Researcher: The target is a GntR family transcriptional regulator from Lactobacillaceae: MQKTINSIPTEELNQLLDDFDKAFADGDWDEYLQVDIHLHRLITHVANRPVLAQFQHIIRSQVDRTRYINANSQTRMARSIVEHKEIIKWIKERNYPEAKKALEYHLQQVYQEVKLNLNNLR

The starting design is a 64-residue minibinder: MSRRRRRRRIRRLLRIQLLLVAAYQVARRLALRIATGDDDEDEIREEERELRRVMRALRRAERQ

Backbone model:
């Protein structure tokens, strides 16, 4: 594999950090999700696996379907922005073990929150 | 739309969101593994199989 995550310029990672801050300050969940999708796209592009490209198309088509149930997620953004910034920080520092840990933690938090929302709907 | 039908639609959307988050978990782990030079092919193949399984579940759920 010729490309690695090191091929992502630091300036682009810094732009993602600024974009997360702006979306959070705006209180705009749709804007926030687009920044998160952008982060995912950068990493999946580097990995360059067909199944990841297929998944990227699925994400884009599903965002609108779940937007309705997440419209008032300021609390979720407040948690997520800390987690997202930690992932990006470790990638910038080339500390991939810590980046993987930060990602795992973030995904576990998101999964538990969605599961709780589903249970509360019963 | 009645309250009962609206509640059922929201529950379906939450299940789709849960599957999407699960797929996102696998996809991001796989992508970061590969992008950081971790070449454990057995684990990569297993994660790709899992992602395909969750994507199939998402497509099935979409066909409500």
């Amino acid at each position: 594999m010729q490309k690695t995550i090191n091929s992502i310029p630091t300036e682009e990672l810094n732009q993602l950090l600024d974009d997360f801050d702006k979306a959070f300050a705006d209180g705009d969940w749709d804007e926030y999700l687009q920044v998160d999708i952008h982060l995912h796209r950068l990493i999946t592009h580097v990995a360059n696996r067909p199944v990841l490209a297929q998944f990227q198309h699925i994400i884009r088509s599903q965002v609108d379907r779940t937007r309705y149930i997440n419209a008032n997620s300021q609390t979720r953004m407040a948690r997520s922005i800390v987690e997202h910034k930690e992932i990006i920080k470790w990638i910038k520092e080339r500390n991939y073990p810590e980046a993987k840990k930060a990602l795992e933690y973030h995904l576990q938090q998101v999964y538990q929150e969605v599961k709780l929302n589903l249970n509360n709907l019963r | 739309m009645s309250r009962r039908r609206r509640r059922r639609r929201i529950r379906r959307l939450l299940r789709i969101q849960l599957l999407l988050v699960a797929a996102y978990q696998v996809a991001r782990r796989l992508a970061l593994r590969i992008a950081t030079g971790d070449d454990d092919e057995d684990e990569i193949r297993e994660e790709e199989r899992e992602l395909r399984r969750v994507m199939r579940a998402l497509r099935r759920a979409e066909r409500q």

Where does it sit?

Modeller: All structures and binding effects here are computational predictions, not laboratory measurements. The binder's first helix lies along a largely helical site, from target Leu121, past Val114, Leu107 and Phe55, to Ile43 and Ile5. Its second helix runs back over target Arg49, Val51, Ile58 and Arg65.

Researcher: Suppose someone swaps Ala27→Val into the binder. Is that an upgrade?

Modeller: No, the prediction is more of a wash. This first-helix side chain trades target Phe55 for Leu52, one hydrophobic partner for another. The starting design remains the running best.

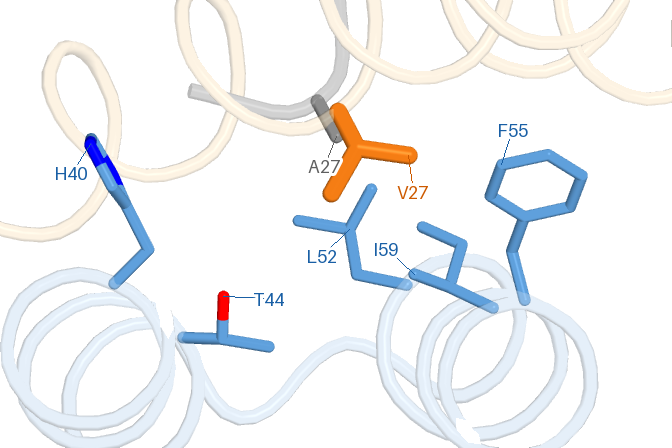
Ala27→Val near target Leu52 and Phe55, with the old side chain gray, the new one orange and target residues blue. Only one of the repeated predictions is pictured each time, with dashes for its possible hydrogen bonds; some don't hold up in repeat predictions, and the text doesn't count them.

Researcher: Should Glu62→Ala go into affinity maturation?

Modeller: Optional; predicted binding seems unaffected, so it is left out. Near the second helix's end, the glutamate hydrogen-bonds to target Gln62 and forms a salt bridge with Arg65. Alanine loses these, but its backbone hydrogen-bonds to that arginine, perhaps compensating.

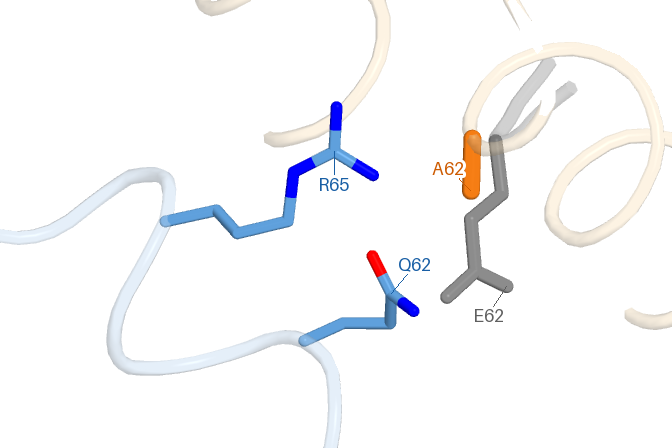
Glu62→Ala beside target Gln62 and Arg65.

Researcher: Claim: the Leu13→Tyr mutant and the running best bind about equally. True or false?

Modeller: False; the mutant is predicted to bind better and becomes the running best. This first-helix position switches from target Ile69 to Leu121, while binder Gln17 and Leu18 pick up target Leu118. The larger ring may help by reseating this stretch of helix.

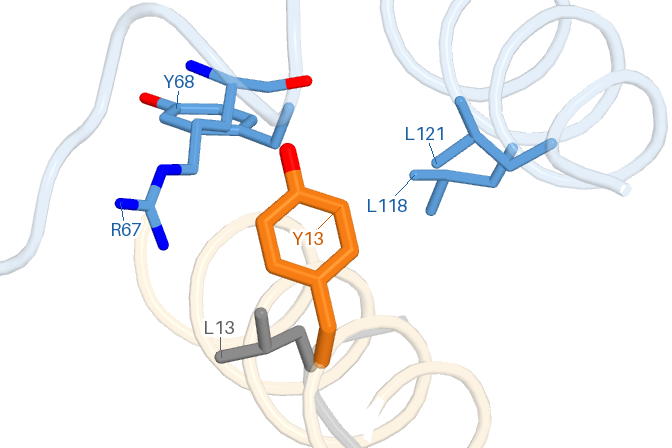
Leu13→Tyr near target Tyr68, Leu118 and Leu121, with the old binder laid onto the new pose.

Researcher: Would Gln17→Ser, Arg29→Asn and Glu62→Gln together be an upgrade?

Modeller: No, a large predicted downgrade. Position 17 gives up target Leu118 and only grazes Val114. Position 29 loses its salt bridge to target Glu104 and its contact with Leu107, while the new glutamine hydrogen-bonds to target Gln62. The shortened side chains may be responsible, but their effects can't be separated.

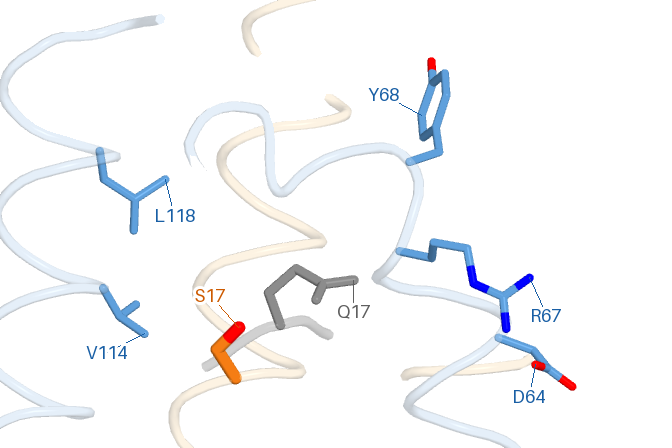
Gln17→Ser near target Val114 and Leu118.

Researcher: Does Arg52→Glu belong in affinity maturation?

Modeller: It's optional; modelled binding seems unchanged, and arginine stays. Either side chain rests against target Val51 from the second helix, suggesting that charge matters little here.

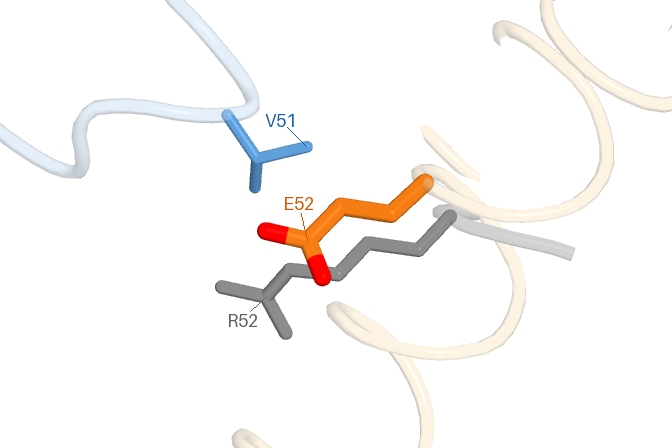
Arg52→Glu beside target Val51.

Researcher: True or false: the Val21→Ile mutant binds about as well as the running best.

Modeller: False; it is expected to bind better, and it is carried forward. Both residues touch target Tyr111 and Val114 from the middle of the first helix. With the partners unchanged, isoleucine's extra carbon plausibly fills that hydrophobic patch more fully.

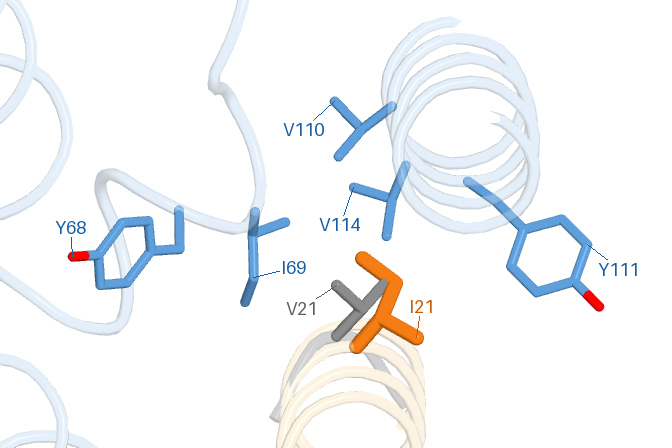
Val21→Ile near target Val110, Tyr111 and Val114.

Researcher: Suppose Tyr13→Asp, Ala35→Leu and Ile44→His go in together. An upgrade?

Modeller: No, a steep downgrade in predicted binding. Asp13 trades packing against target Leu121 for a salt bridge with Arg65. At the first helix's end, Leu35 loses alanine's backbone hydrogen bond to target Ile5. On the second helix, His44 hydrogen-bonds to target Arg49, which isoleucine only brushes. The new polar contacts apparently can't cover the losses.

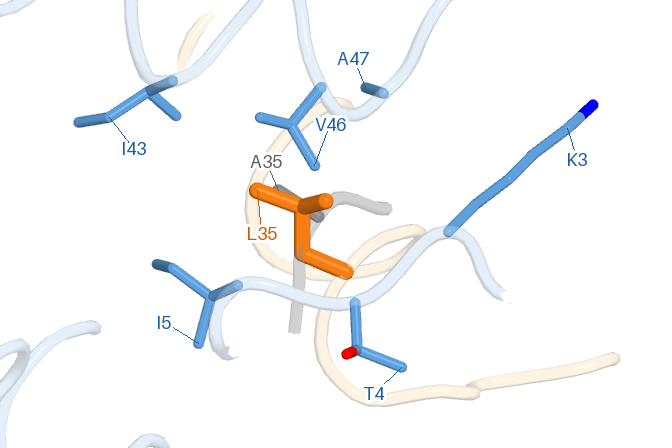
Ala35→Leu in the triple mutant, near target Thr4, Ile5 and Val46.

Researcher: Should Ala35→Leu alone go into affinity maturation?

Modeller: No; it seems to undermine predicted binding severely even alone. Leucine touches target Ile43 and Ala47 as well as Ile5 and Val46, yet the backbone bond to Ile5 disappears again. A small side chain probably lets the two main chains approach closely enough to bond.

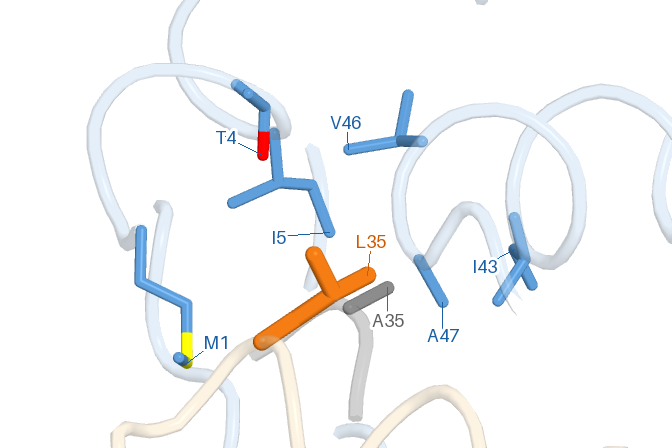
Ala35→Leu alone, among target Ile5, Ile43, Val46 and Ala47.

Researcher: Claim: Tyr24→Lys leaves binding about the same. True or false?

Modeller: False; the mutant is modelled to bind far worse. From the first helix, tyrosine hydrogen-bonds to target Asp36 and lies against Phe55 and Leu107. Lysine forms a salt bridge with that aspartate and touches target Phe55 and Ile59, but not Leu107. A flexible, charged chain seems a poor substitute for a ring among these hydrophobic neighbours.

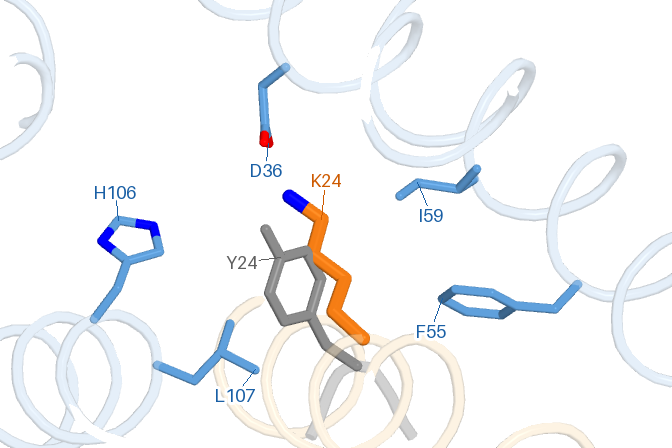
Tyr24→Lys among target Asp36, Phe55, Ile59 and Leu107.

Researcher: Would swapping in Glu48→Leu be an upgrade?

Modeller: No, a predicted downgrade. This second-helix glutamate forms a salt bridge with target Arg49 and leans on Val51. Leucine does neither and only skims target Leu52.

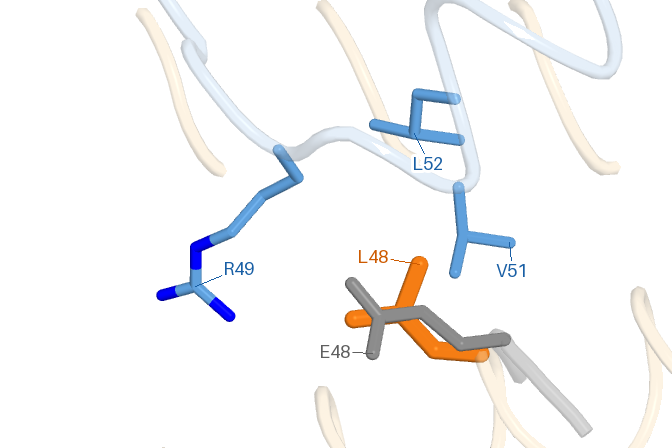
Glu48→Leu near target Arg49, Val51 and Leu52.

Researcher: Is Arg33→Lys one for affinity maturation?

Modeller: Optional; computed binding seems unaffected, and it isn't kept. Late in the first helix, either positive side chain scarcely reaches target Lys100, so there is probably little to gain or lose.

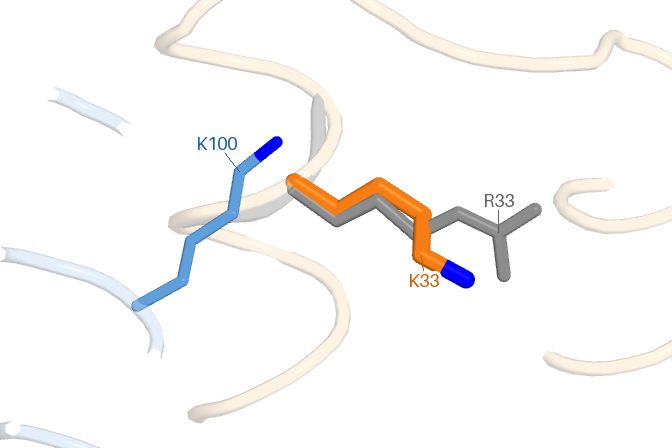
Arg33→Lys beside target Lys100.

Researcher: True or false: the Leu30→Ile mutant and the running best bind about equally.

Modeller: False; its predicted binding is far worse. Both isomers touch target Leu52, so the local contact doesn't explain it. Elsewhere, binder Tyr24, Arg28 and Arg29 lose polar links to target Asp36, His40 and Glu104. Branching nearer the backbone might shift the first helix, but that is conjecture.

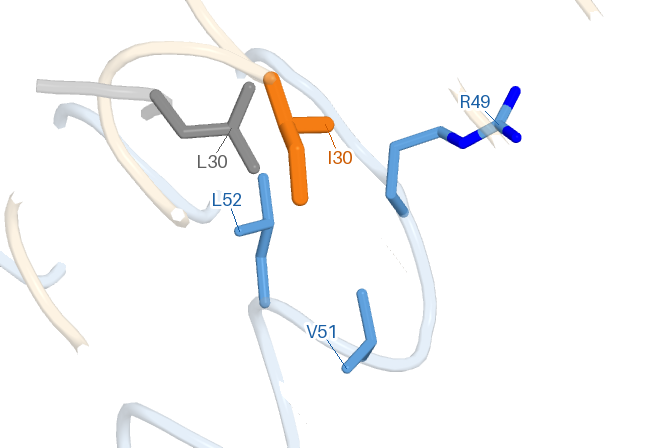
Leu30→Ile near target Arg49, Val51 and Leu52.

Researcher: Suppose someone puts in Ala23→Gly. Does binding improve?

Modeller: No, it is modelled as a wash, and alanine stays. Removing the methyl leaves this first-helix position only faintly touching target Phe55, so that contact appears dispensable.

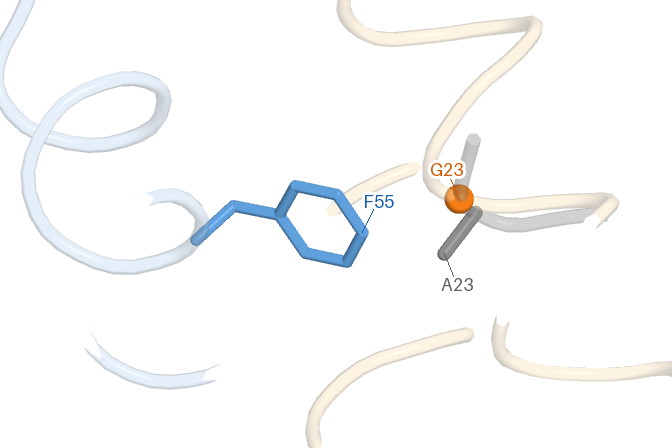
Ala23→Gly beside target Phe55.

Researcher: Should Glu48→Met go into affinity maturation?

Modeller: No; it seems to weaken predicted binding. Methionine preserves the contact with target Val51 but cannot form the salt bridge to Arg49. Leucine loses that bridge too, which points to the charge pair as glutamate's main contribution.

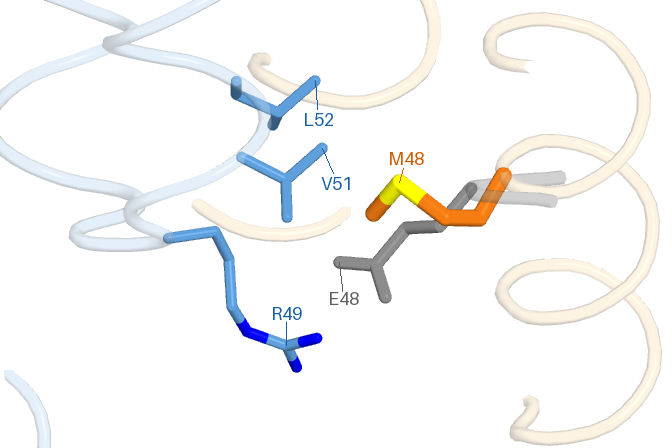
Glu48→Met near target Arg49, Val51 and Leu52.

Researcher: Claim: a mutant with Leu14→Phe, Arg28→Ser and Ala35→Phe matches the running best. True or false?

Modeller: False; it is expected to bind far worse. Along the first helix, Phe14 adds target Asn117 to its Leu118 and Leu121 contacts. Ser28 still hydrogen-bonds to target His40 and gains Leu103, but loses Gln56 and Leu107. Phe35 reaches target Tyr96 but forfeits the backbone bond to Ile5. That echoes Ala35→Leu, making bulk there a likely contributor, though this mutant doesn't isolate it.

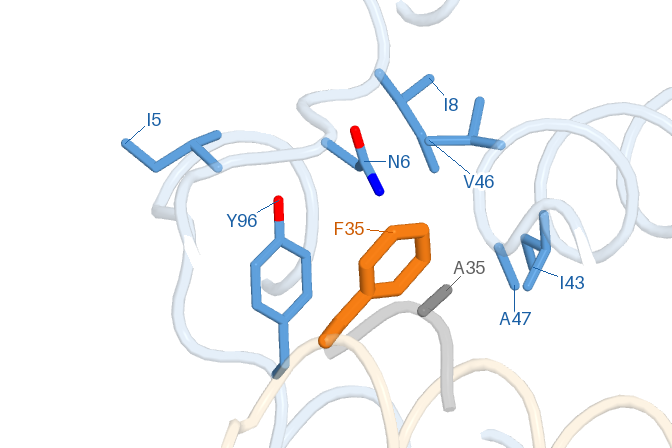
Ala35→Phe among target Ile5, Ile43, Val46 and Tyr96.

Researcher: Would Ala31→Gly be an upgrade?

Modeller: No, about even in the prediction, so alanine remains. It sits lightly against target Ile43, Thr44, Ala47 and Leu52, and glycine still brushes all but Thr44. This first-helix methyl seems to contribute little.

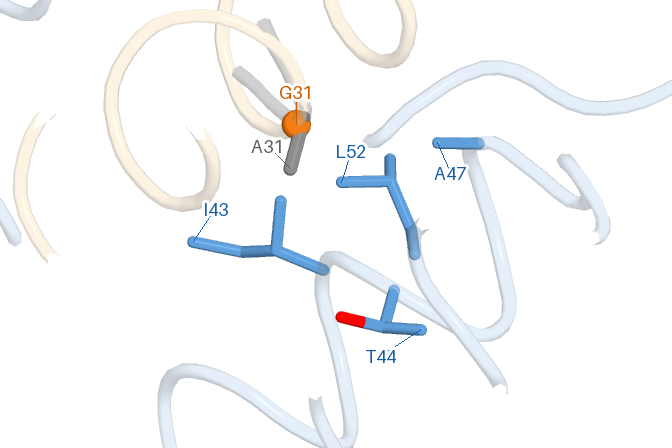
Ala31→Gly near target Ile43, Thr44, Ala47 and Leu52.

Researcher: Should Arg28→Met, Leu32→Phe and Glu62→Ala go into affinity maturation together?

Modeller: Yes; they seem to boost predicted binding, and all are kept. Met28 gives up hydrogen bonds to target His40 and Gln56, but still lies against His40 and Leu107 and adds Ile43 and Leu103. A helical turn along, Phe32 retains target Ile43, Lys100 and Leu103 and adds Ile5 and Ala99. Ala62 again replaces its side-chain bonds with a backbone bond to target Arg65. Since that mutation is neutral alone in the starting design, fuller hydrophobic packing at 28 and 32 is the likelier cause, though neither can be credited separately.

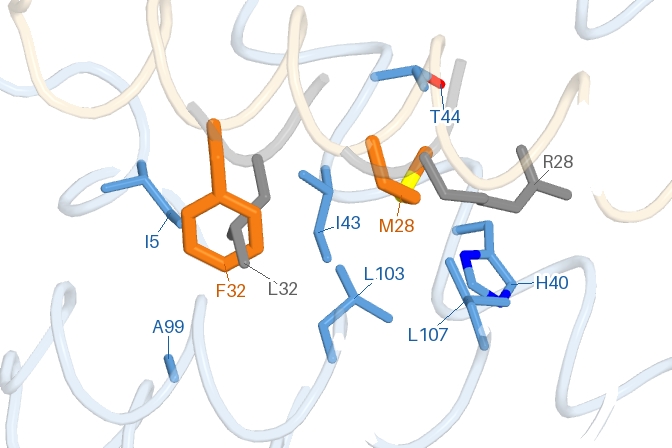
Leu32→Phe and Arg28→Met among target Ile5, His40, Ile43, Leu103 and Leu107.

Researcher: Which design is best overall?

Modeller: That mutant, carrying Leu13→Tyr, Val21→Ile, Arg28→Met, Leu32→Phe and Glu62→Ala. It is predicted to bind far better than the start, and its interface is modelled with confidence: MSRRRRRRRIRRYLRIQLLLIAAYQVAMRLAFRIATGDDDEDEIREEERELRRVMRALRRAARQ

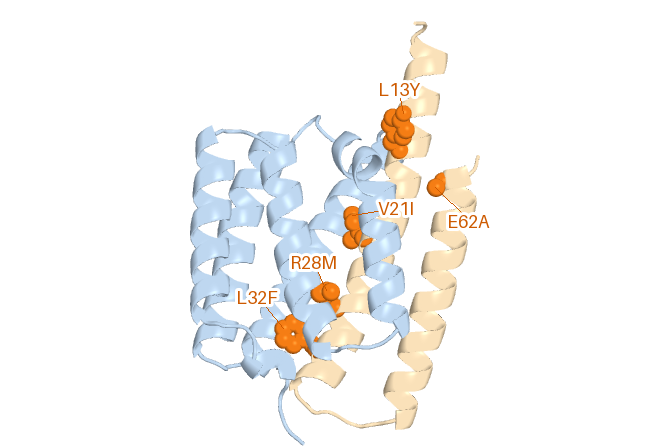
The final complex, with the target pale blue, the binder pale orange and side chains that differ from the start as orange spheres.

Researcher: So what does this target want from a binder?

Modeller: The predictions favor a long helix with a well-filled hydrophobic face: isoleucine at 21 against target Tyr111 and Val114, and methionine at 28 together with phenylalanine at 32 around target Ile43 and Leu103. They prefer tyrosine to leucine at 13, although its partner varies and is target Tyr68 in the final complex. They also favor keeping binder Tyr24 against target Phe55 and Leu107, a small alanine at 35 for the backbone bond to target Ile5, and glutamate at 48 opposite target Arg49.

They argue against bulk at 35, lysine at 24, isoleucine in place of Leu30 and hydrophobic replacements at 48. Binder positions 23, 27, 31, 33, 52 and 62 tolerate the single mutations tried, with no predicted gain.